The surface this antibody covers runs along the last helix of a small bacterial protein, annotated as a carrier domain-containing protein, and spills onto neighbouring loops dotted with acidic residues and glycines.

Target sequence: MIFEKLLTVFREVFLDEDLQIDGSTTAQDIPGWDSFVHVTLMVKVEETFGVQFDDDEIGGLADVGELQQLIAGKLG

Starting antibody Fv: VH: QVQLVQSGAEVKKPGASVKVSCKASGYTFTDFAIHWVRQAPGQGLEWIGKIYPDSGKAHFNQKFEDRATLTVDRSTSTVYMELSSLRSEDTAVYYCAKPYGWGFAYWGQGTTVTVSS VL: DIQMTQSPSSLSASVGDRVTITCRTSGNIGRQLAWYQQKPGKAPKLLIYNADSLADAVPSRFSGSGSGTDYTLTISSLQPEDFATYYCQHSYNRTATFGGGTKVEIK

Co-folded model of the target and the binder:
């Protein structure tokens, strides 16, 4: 559930319908994932899941798996 | 409901290896890391590492990087922690845990590993 | 690695007292911090996640606060059942570390 929605968001933000991700995926693994795109990605995630992130939360994520667990904690 | 069920107690000699299992249920197994934490008698909590079940990739406390191995069997929703070259100071209760936000809300029941000659 | 200092290592307090336990880190951990209660022979129980979010079924007398490098657990009115050891735990850069623990004893 969370992962499928998250994959869709990543594909939309990075304009790549064939993009593959998993919990271990980092910003270094996806071309174009800089700090500007990171903020864009987080805004789209907030909209998609109906959650809000603080600046500290946005800046502290090391991989997709951490993003996914943060989303789950906000939803519950 | 989320449950983490671990394998039973182990008694090992110095130099041996131990492999502890953690079977997860009640959630989508591949969505979250499984963490491993130990606690020696009378001591604090010590994080060993985590594994992402979807990729099989693991991250470790540097202290354990040379001796610990984490693996996953997705077909049974089970994670394994193996610790090699055991010493008496490895005697501890070993826990698996699942995150909830930035916290471990769900813990296995613990597996006592005793290393004695 | 991010170092973590939890203080005090122990304290004694009376029922009804306000108790404060602190964790300091050597670098900013982005509020990736949790607090646990542990009683002898039991697995740790999550009290606070995301630095200040109360876990399910945890009494409202427990609260977490802080950001950056300084974090605090507060018990607003200590109860007899709060005798336990408390741990902070950070996550940072895909790793985690527990604080040294604080043993809370009831006078």
């Amino acid at each position: 559930m969370i992962f499928e929605k998250l994959l869709t968001v990543f594909r939309e933000v990075f304009l790549d319908e064939d993009l593959q991700i998993d919990g271990s995926t980092t910003a270094q693994d996806i071309p174009g994932w800089d700090s500007f795109v990171h903020v864009t990605l987080m805004v789209k995630v907030e909209e998609t899941f109906g959650v809000q992130f603080d600046d500290d939360e946005i800046g502290g994520l090391a991989d997709v798996g951490e993003l996914q667990q943060l989303i789950a904690g906000k939803l519950g | 409901q989320v449950q983490l069920v671990q394998s039973g107690a182990e008694v090992k000699k110095p130099g041996a290896s131990v492999k502890v299992s953690c079977k997860a249920s009640g959630y989508t197994f591949t969505d979250f890391a499984i963490h491993w934490v130990r606690q020696a008698p009378g001591q604090g909590l010590e994080w060993i590492g985590k594994i992402y079940p979807d990729s099989g990739k693991a991250h470790f406390n540097q202290k354990f990087e040379d001796r610990a191995t984490l693996t996953v069997d997705r077909s049974t929703s089970t994670v394994y922690m193996e610790l090699s070259s055991l010493r008496s100071e490895d005697t501890a209760v070993y826990y698996c845990a699942k995150p909830y936000g930035w916290g471990f809300a769900y813990w296995g029941q613990g597996t006592t590993v005793t290393v004695s000659s | 690695d991010i170092q973590m200092t939890q203080s005090p290592s122990s304290l004694s307090a009376s029922v009804g007292d306000r108790v404060t336990i602190t964790c300091r880190t050597s670098g900013n951990i982005g509020r990736q911090l949790a607090w646990y209660q542990q009683k002898p022979g039991k697995a740790p129980k999550l009290l606070i996640y995301n630095a200040d979010s109360l876990a399910d079924a945890v009494p409202s007398r427990f609260s977490g606060s802080g950001s950056g490098t300084d974090y605090t657990l507060t018990i607003s009115s200590l109860q007899p059942e709060d005798f336990a050891t408390y741990y902070c735990q950070h996550s940072y850069n895909r790793t985690a570390t527990f604080g040294g623990g604080t043993k809370v004893e009831i006078k």

All structures and binding effects here come from computation, and none has been measured in a lab. H: and L: mark the antibody's heavy and light chains, and unprefixed residues belong to the target. Numbering runs sequentially along each chain.

At the outset, CDR-H3 lies against the helix around Q69, CDR-H2 meets the D22–S24 loop, and the light chain reaches D56, G60 and D63. Each variant is compared with the baseline, the best design so far, and its mutations are kept only if it does better.

## Variant 1: H:A58S/L:R94S

Is H:A58S/L:R94S likely to strengthen binding?

Prediction: No, it probably weakens it.

In CDR-L3, L:R94 rests against A62 and D63. Serine trades that packing for a hydrogen bond to D63 and keeps the backbone bond to E66. Farther off, H:G101 loses its bonds to Q69 and H:Y100 leaves G73. Neither residue at H:58 steadily touches the target, so losing a long, positive side chain beside an acid is the likelier cause.

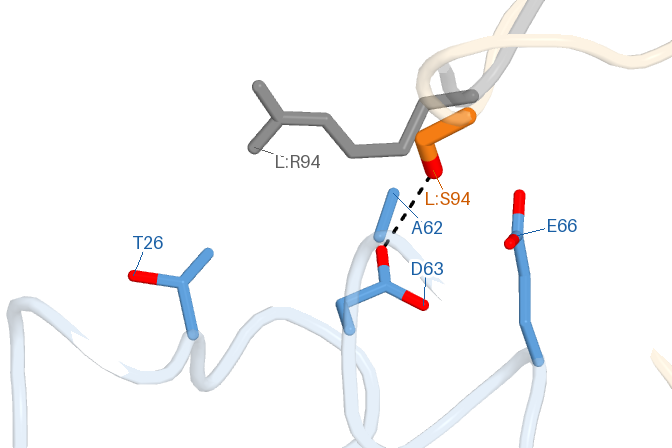
L:R94S near A62, D63 and E66, with the old side chain gray, the new one orange and target residues blue. The close-ups each come from a single predicted structure, whose polar contacts are dashed; the description keeps to bonds found in a majority of the models.

## Variant 2: H:Y52K/H:G101Q

Relative to the baseline, is H:Y52K/H:G101Q predicted to bind more tightly or more loosely?

Prediction: Much more loosely.

H:Y52 in CDR-H2 covers G23, S24, D63 and G65 and hydrogen-bonds to D63, while H:G101 in CDR-H3 bonds to Q69 through its backbone. The variant has no reliable modelled position on the target. Lysine may be a poor substitute for a flat ring, and glutamine may crowd the helix.

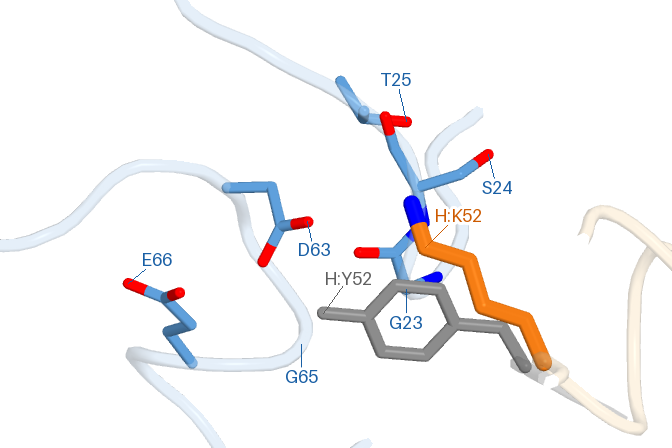
H:Y52K near G23, S24, D63 and G65, overlaid on the baseline pose.

## Variant 3: H:Y100V/L:R31F

After H:Y100V/L:R31F, does predicted binding go down?

Prediction: Yes, sharply.

H:Y100 lies over G73 and G76 at the target's C-terminus, hydrogen-bonding to the G76 backbone. Valine is short and lacks a polar tip. In CDR-L1, phenylalanine removes the positive charge that L:R31 holds against D56. Either loss could explain why the complex becomes uncertain.

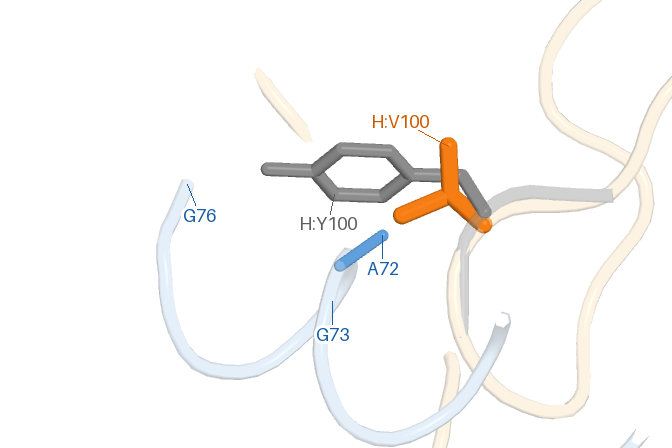
H:Y100V beside A72, G73 and G76, placed on the baseline pose.

## Variant 4: H:K50R/H:G101K

Is H:K50R/H:G101K likely to improve binding?

Prediction: No, it probably weakens it greatly.

H:K50 in CDR-H2 forms a salt bridge with E66, and arginine keeps the charge in a bulkier form. Lysine at H:101 adds a long side chain where the backbone meets Q69. No dependable binding arrangement emerges. Crowding at H:101 would fit variant 2 as well, though arginine may contribute.

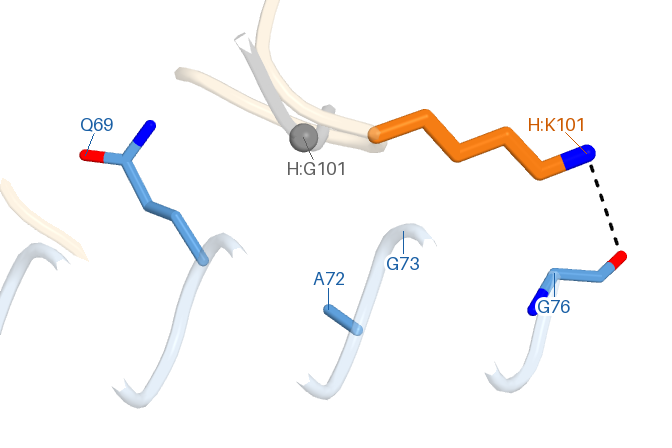
H:G101K beside Q69, A72, G73 and G76.

## Variant 5: H:D31Q/H:W102Y

Should we expect H:D31Q/H:W102Y to be a tighter or a looser binder?

Prediction: Far looser.

H:D31 in CDR-H1 bonds to Q68 through its backbone, which glutamine could do too. H:W102 in CDR-H3 packs against L61, E66 and Q69, and tyrosine offers a smaller, more polar ring. The variant's placement is unclear, but poorer coverage of this partly hydrophobic patch is the more natural suspect.

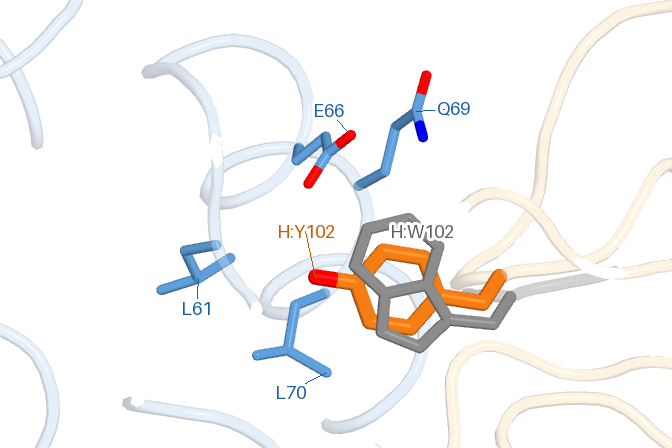
H:W102Y among L61, E66, Q69 and L70.

## Variant 6: H:S55G/H:P99S

Does predicted binding fall with H:S55G/H:P99S?

Prediction: Yes, it falls.

H:S55 in CDR-H2 touches D22 and hydrogen-bonds to S24, whereas glycine only grazes D22. Serine at H:99 still packs against Q69, but H:F32 loses that contact, H:Y100 leaves G73 and H:G101 drops a bond to Q69. New hydrogen bonds, from H:D31 to the I2 and F3 backbone and from H:H59 to S24, apparently do not compensate. Both mutations may make their loops more flexible.

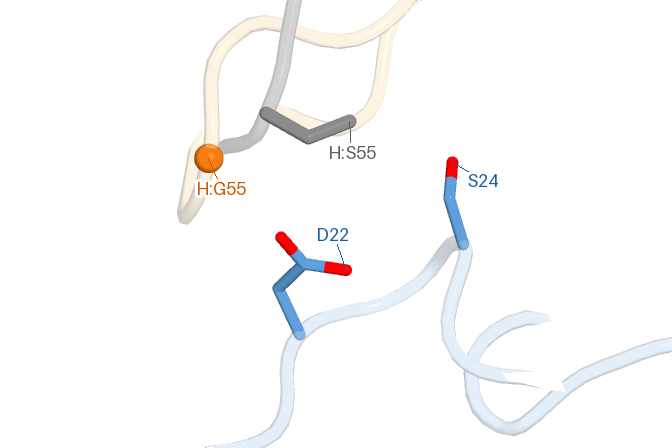
H:S55G next to D22 and S24.

## Variant 7: H:G101K/L:R31F

Is H:G101K/L:R31F likely to tighten binding?

Prediction: No, it probably loosens it considerably.

Both mutations have appeared with other partners, and together they again leave the binding mode unresolved. Lysine may obstruct the close backbone approach to Q69, while phenylalanine offers D56 no complementary charge. Neither is tested alone, so their shares are unknown.

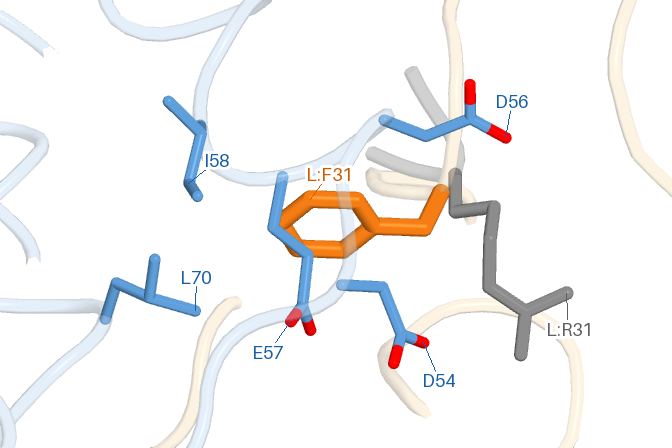
L:R31F near the target's D54, D56 and E57, superimposed on the baseline pose.

## Variant 8: H:Y52H/L:G30R

Against the baseline, is H:Y52H/L:G30R modelled as tighter or looser?

Prediction: Much looser.

L:G30 in CDR-L1 only brushes D56 and E57, so arginine there looks like a good charge match. Yet the variant finds no convincing fit. Histidine at H:52 is shorter than tyrosine and may fail to span from G23 and S24 to D63, consistent with the tyrosine mattering in variant 2.

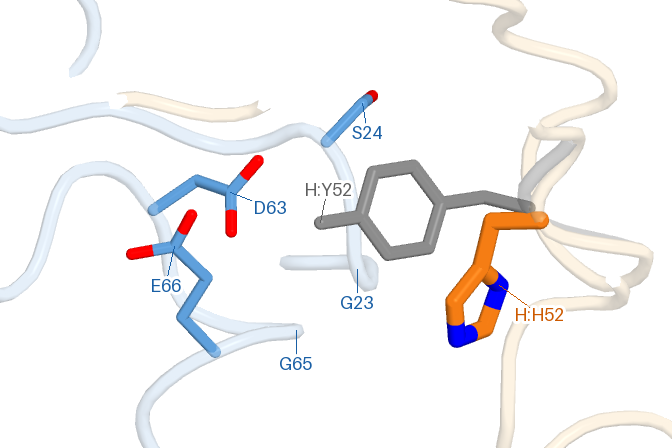
H:Y52H near G23, S24 and D63, shown on the baseline pose.

## Variant 9: H:D54N/L:N93S

After H:D54N/L:N93S, is binding expected to drop?

Prediction: Yes, steeply.

H:D54 in CDR-H2 hydrogen-bonds to the G23 backbone but sits close to the like-charged D22, a repulsion asparagine should remove. L:N93 in CDR-L3 has only glancing contact with A62 and E66. Both changes look mild, yet the antibody can no longer be placed reliably. The contacts do not explain this result.

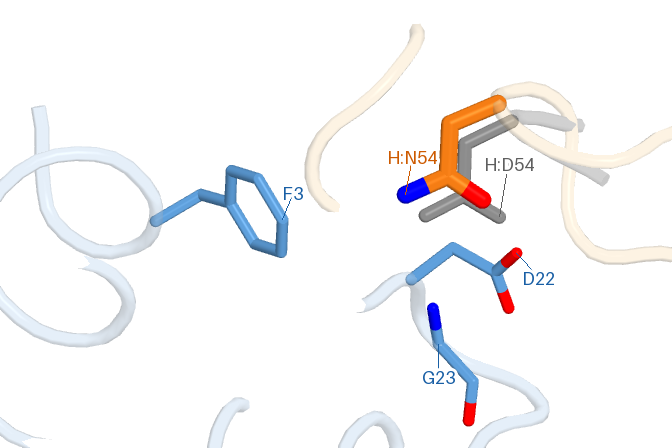
H:D54N beside F3, D22 and G23.

## Variant 10: H:S55D/L:G30M

Is H:S55D/L:G30M likely to strengthen binding?

Prediction: No, it probably weakens it a great deal.

Aspartate replaces the hydroxyl that bonds to S24 and puts another negative charge by D22. Methionine adds a flexible, nonpolar chain near D56 and E57. With no trustworthy complex to inspect, repulsion at H:55 is only a plausible explanation, though variant 6 also hints that serine suits this spot.

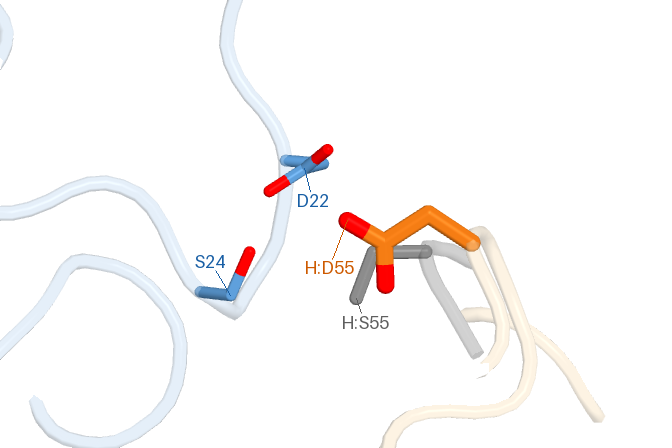
H:S55D by D22 and S24, overlaid on the baseline pose.

## Variant 11: H:D54E/L:Y49R

Is H:D54E/L:Y49R expected to bind more tightly or more loosely than the baseline?

Prediction: More tightly.

Glutamate at H:54 still packs against D22 and gives up the bond to G23, but the two negative charges no longer sit close. In the framework, L:Y49 rested on G73, whereas arginine reaches G76, packing against it and hydrogen-bonding to its backbone. A positive group plausibly suits this end of the helix.

Elsewhere, L:R31 gains a salt bridge to E57 and H:Y100 contacts A72, while H:F32 leaves Q69 and A72 and H:Y52 leaves G65. Either mutation could be driving the gain, and both enter the baseline.

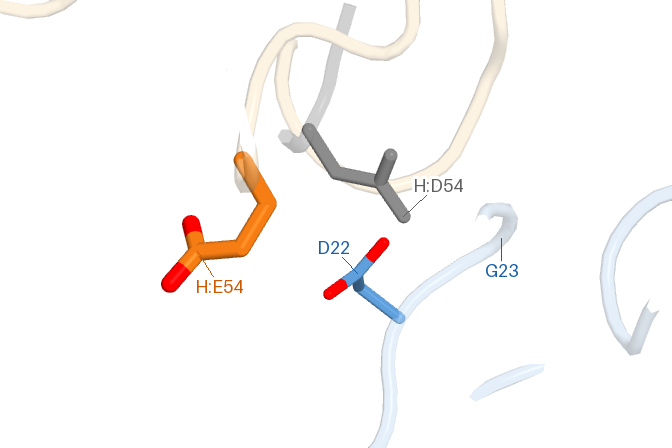
H:D54E next to D22 and G23.

## Variant 12: H:F32R/H:K57L

Does H:F32R/H:K57L bring predicted binding down?

Prediction: Yes, a long way.

In the new baseline, H:F32 in CDR-H1 packs against Q68, and H:K57 in CDR-H2 against S24. The mutations swap a ring for a charge at one site and a charge for a hydrophobic group at the other. Either may suit its neighbours poorly, but the modelled complex is too uncertain to say which.

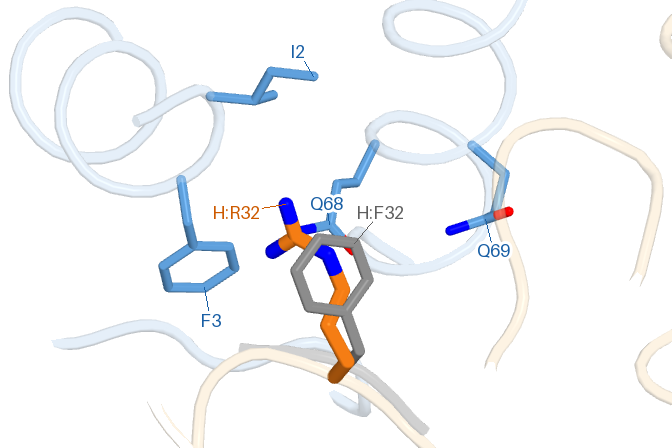
H:F32R near I2, F3, Q68 and Q69, placed on the baseline pose.

## Variant 13: H:K57H/L:R49H

Is H:K57H/L:R49H likely to improve binding?

Prediction: No, it probably weakens it substantially.

Histidine at H:57 keeps its contact with S24 and even adds a hydrogen bond. Histidine at L:49, however, loses G76 and sits on G73, as the original tyrosine did. L:R31 also loses its salt bridge to E57. This reverses gains from variant 11 and suggests that arginine's reach and charge matter, though H:57 may share the blame.

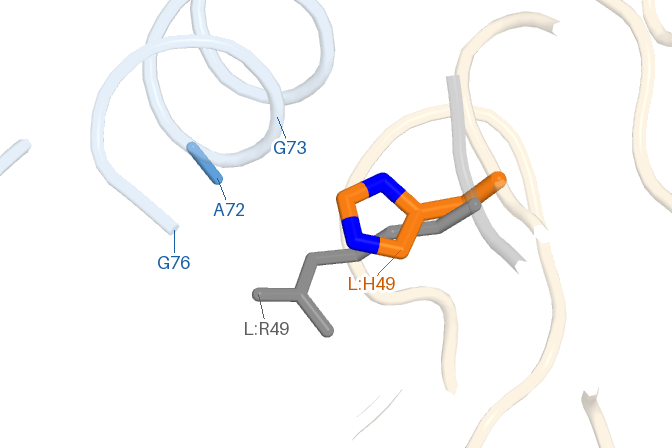
L:R49H beside A72, G73 and G76.

## Variant 14: L:Y92V/L:R94L

Is L:Y92V/L:R94L a tighter or a looser binder in the model?

Prediction: Far looser.

L:Y92 makes only faint contact with E66, though its ring may support CDR-L3. Leucine at L:94 removes the long, positive side chain lying against A62 and D63. The variant settles into no clear pose. As in variant 1, an uncharged replacement accompanies a decline, suggesting that this acidic patch prefers arginine.

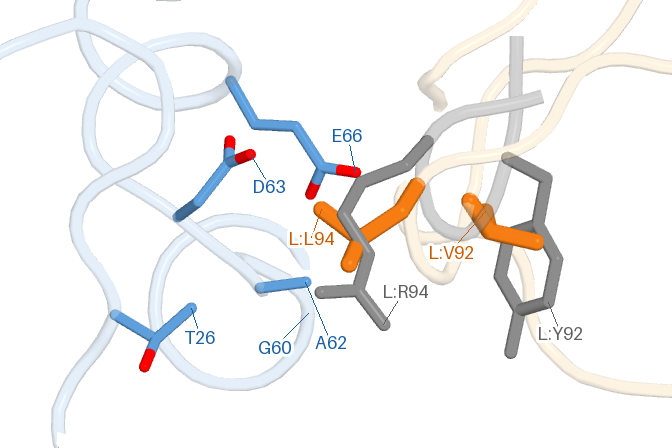
L:Y92V/L:R94L near G60, A62, D63 and E66.

## Variant 15: H:Y100W/L:G30Y

After H:Y100W/L:G30Y, does predicted binding go down?

Prediction: No, it goes up instead.

In the baseline, H:Y100 packs against A72 and bonds to Q69 through its backbone. Tryptophan keeps both, extends to I2, and hydrogen-bonds to the backbone of A72 and G76. Tyrosine at L:30 lies across E57, G59 and G60, where glycine offered almost nothing. Nearby, L:R31 adds a salt bridge to D56, L:Q32 bonds to the G60 backbone, and L:S67 touches D56.

Broad rings plausibly suit these patches because alanine and glycine leave the target's backbone accessible. The credit cannot be divided, and both mutations are kept.

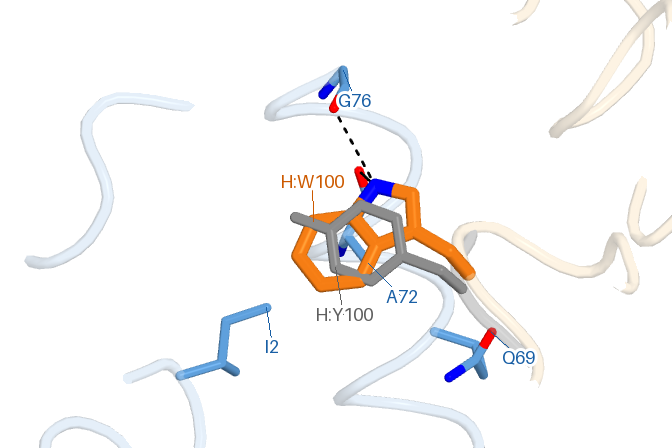
H:Y100W among I2, Q69, A72 and G76.

## The resulting design

The best design is variant 15, carrying H:D54E/H:Y100W/L:G30Y/L:Y49R. It is predicted to bind far better than the starting antibody, with a confidently modelled interface.

Final Fv: VH: QVQLVQSGAEVKKPGASVKVSCKASGYTFTDFAIHWVRQAPGQGLEWIGKIYPESGKAHFNQKFEDRATLTVDRSTSTVYMELSSLRSEDTAVYYCAKPWGWGFAYWGQGTTVTVSS VL: DIQMTQSPSSLSASVGDRVTITCRTSGNIYRQLAWYQQKPGKAPKLLIRNADSLADAVPSRFSGSGSGTDYTLTISSLQPEDFATYYCQHSYNRTATFGGGTKVEIK

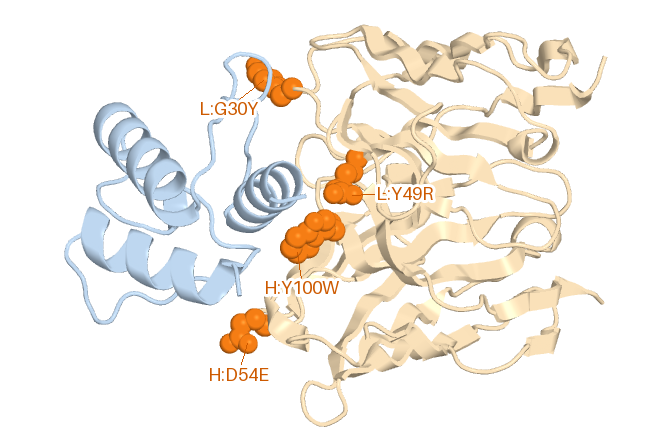
The final complex, with the target pale blue, the antibody pale orange and the mutated side chains as orange spheres.

## What this target wants

Because every mutation comes paired, preferences at single positions are inferences. At the centre, the predictions favor large aromatics at H:100 and H:102 against the last helix, with glycine between them so the backbone can meet Q69. They also favor tyrosines over the glycine-containing loops, at H:52 and L:30.

Around that core, they favor arginine at L:31 for D56 and E57, at L:94 for D63, and at L:49 for the C-terminus. By the D22–S24 loop, the preferred combination is glutamate at H:54 and a small hydrogen-bonding serine at H:55.

The changes to avoid, on these predictions, are shrinking the central rings, adding a long side chain at H:101, replacing those arginines with uncharged residues, and putting an acid at H:55 beside D22.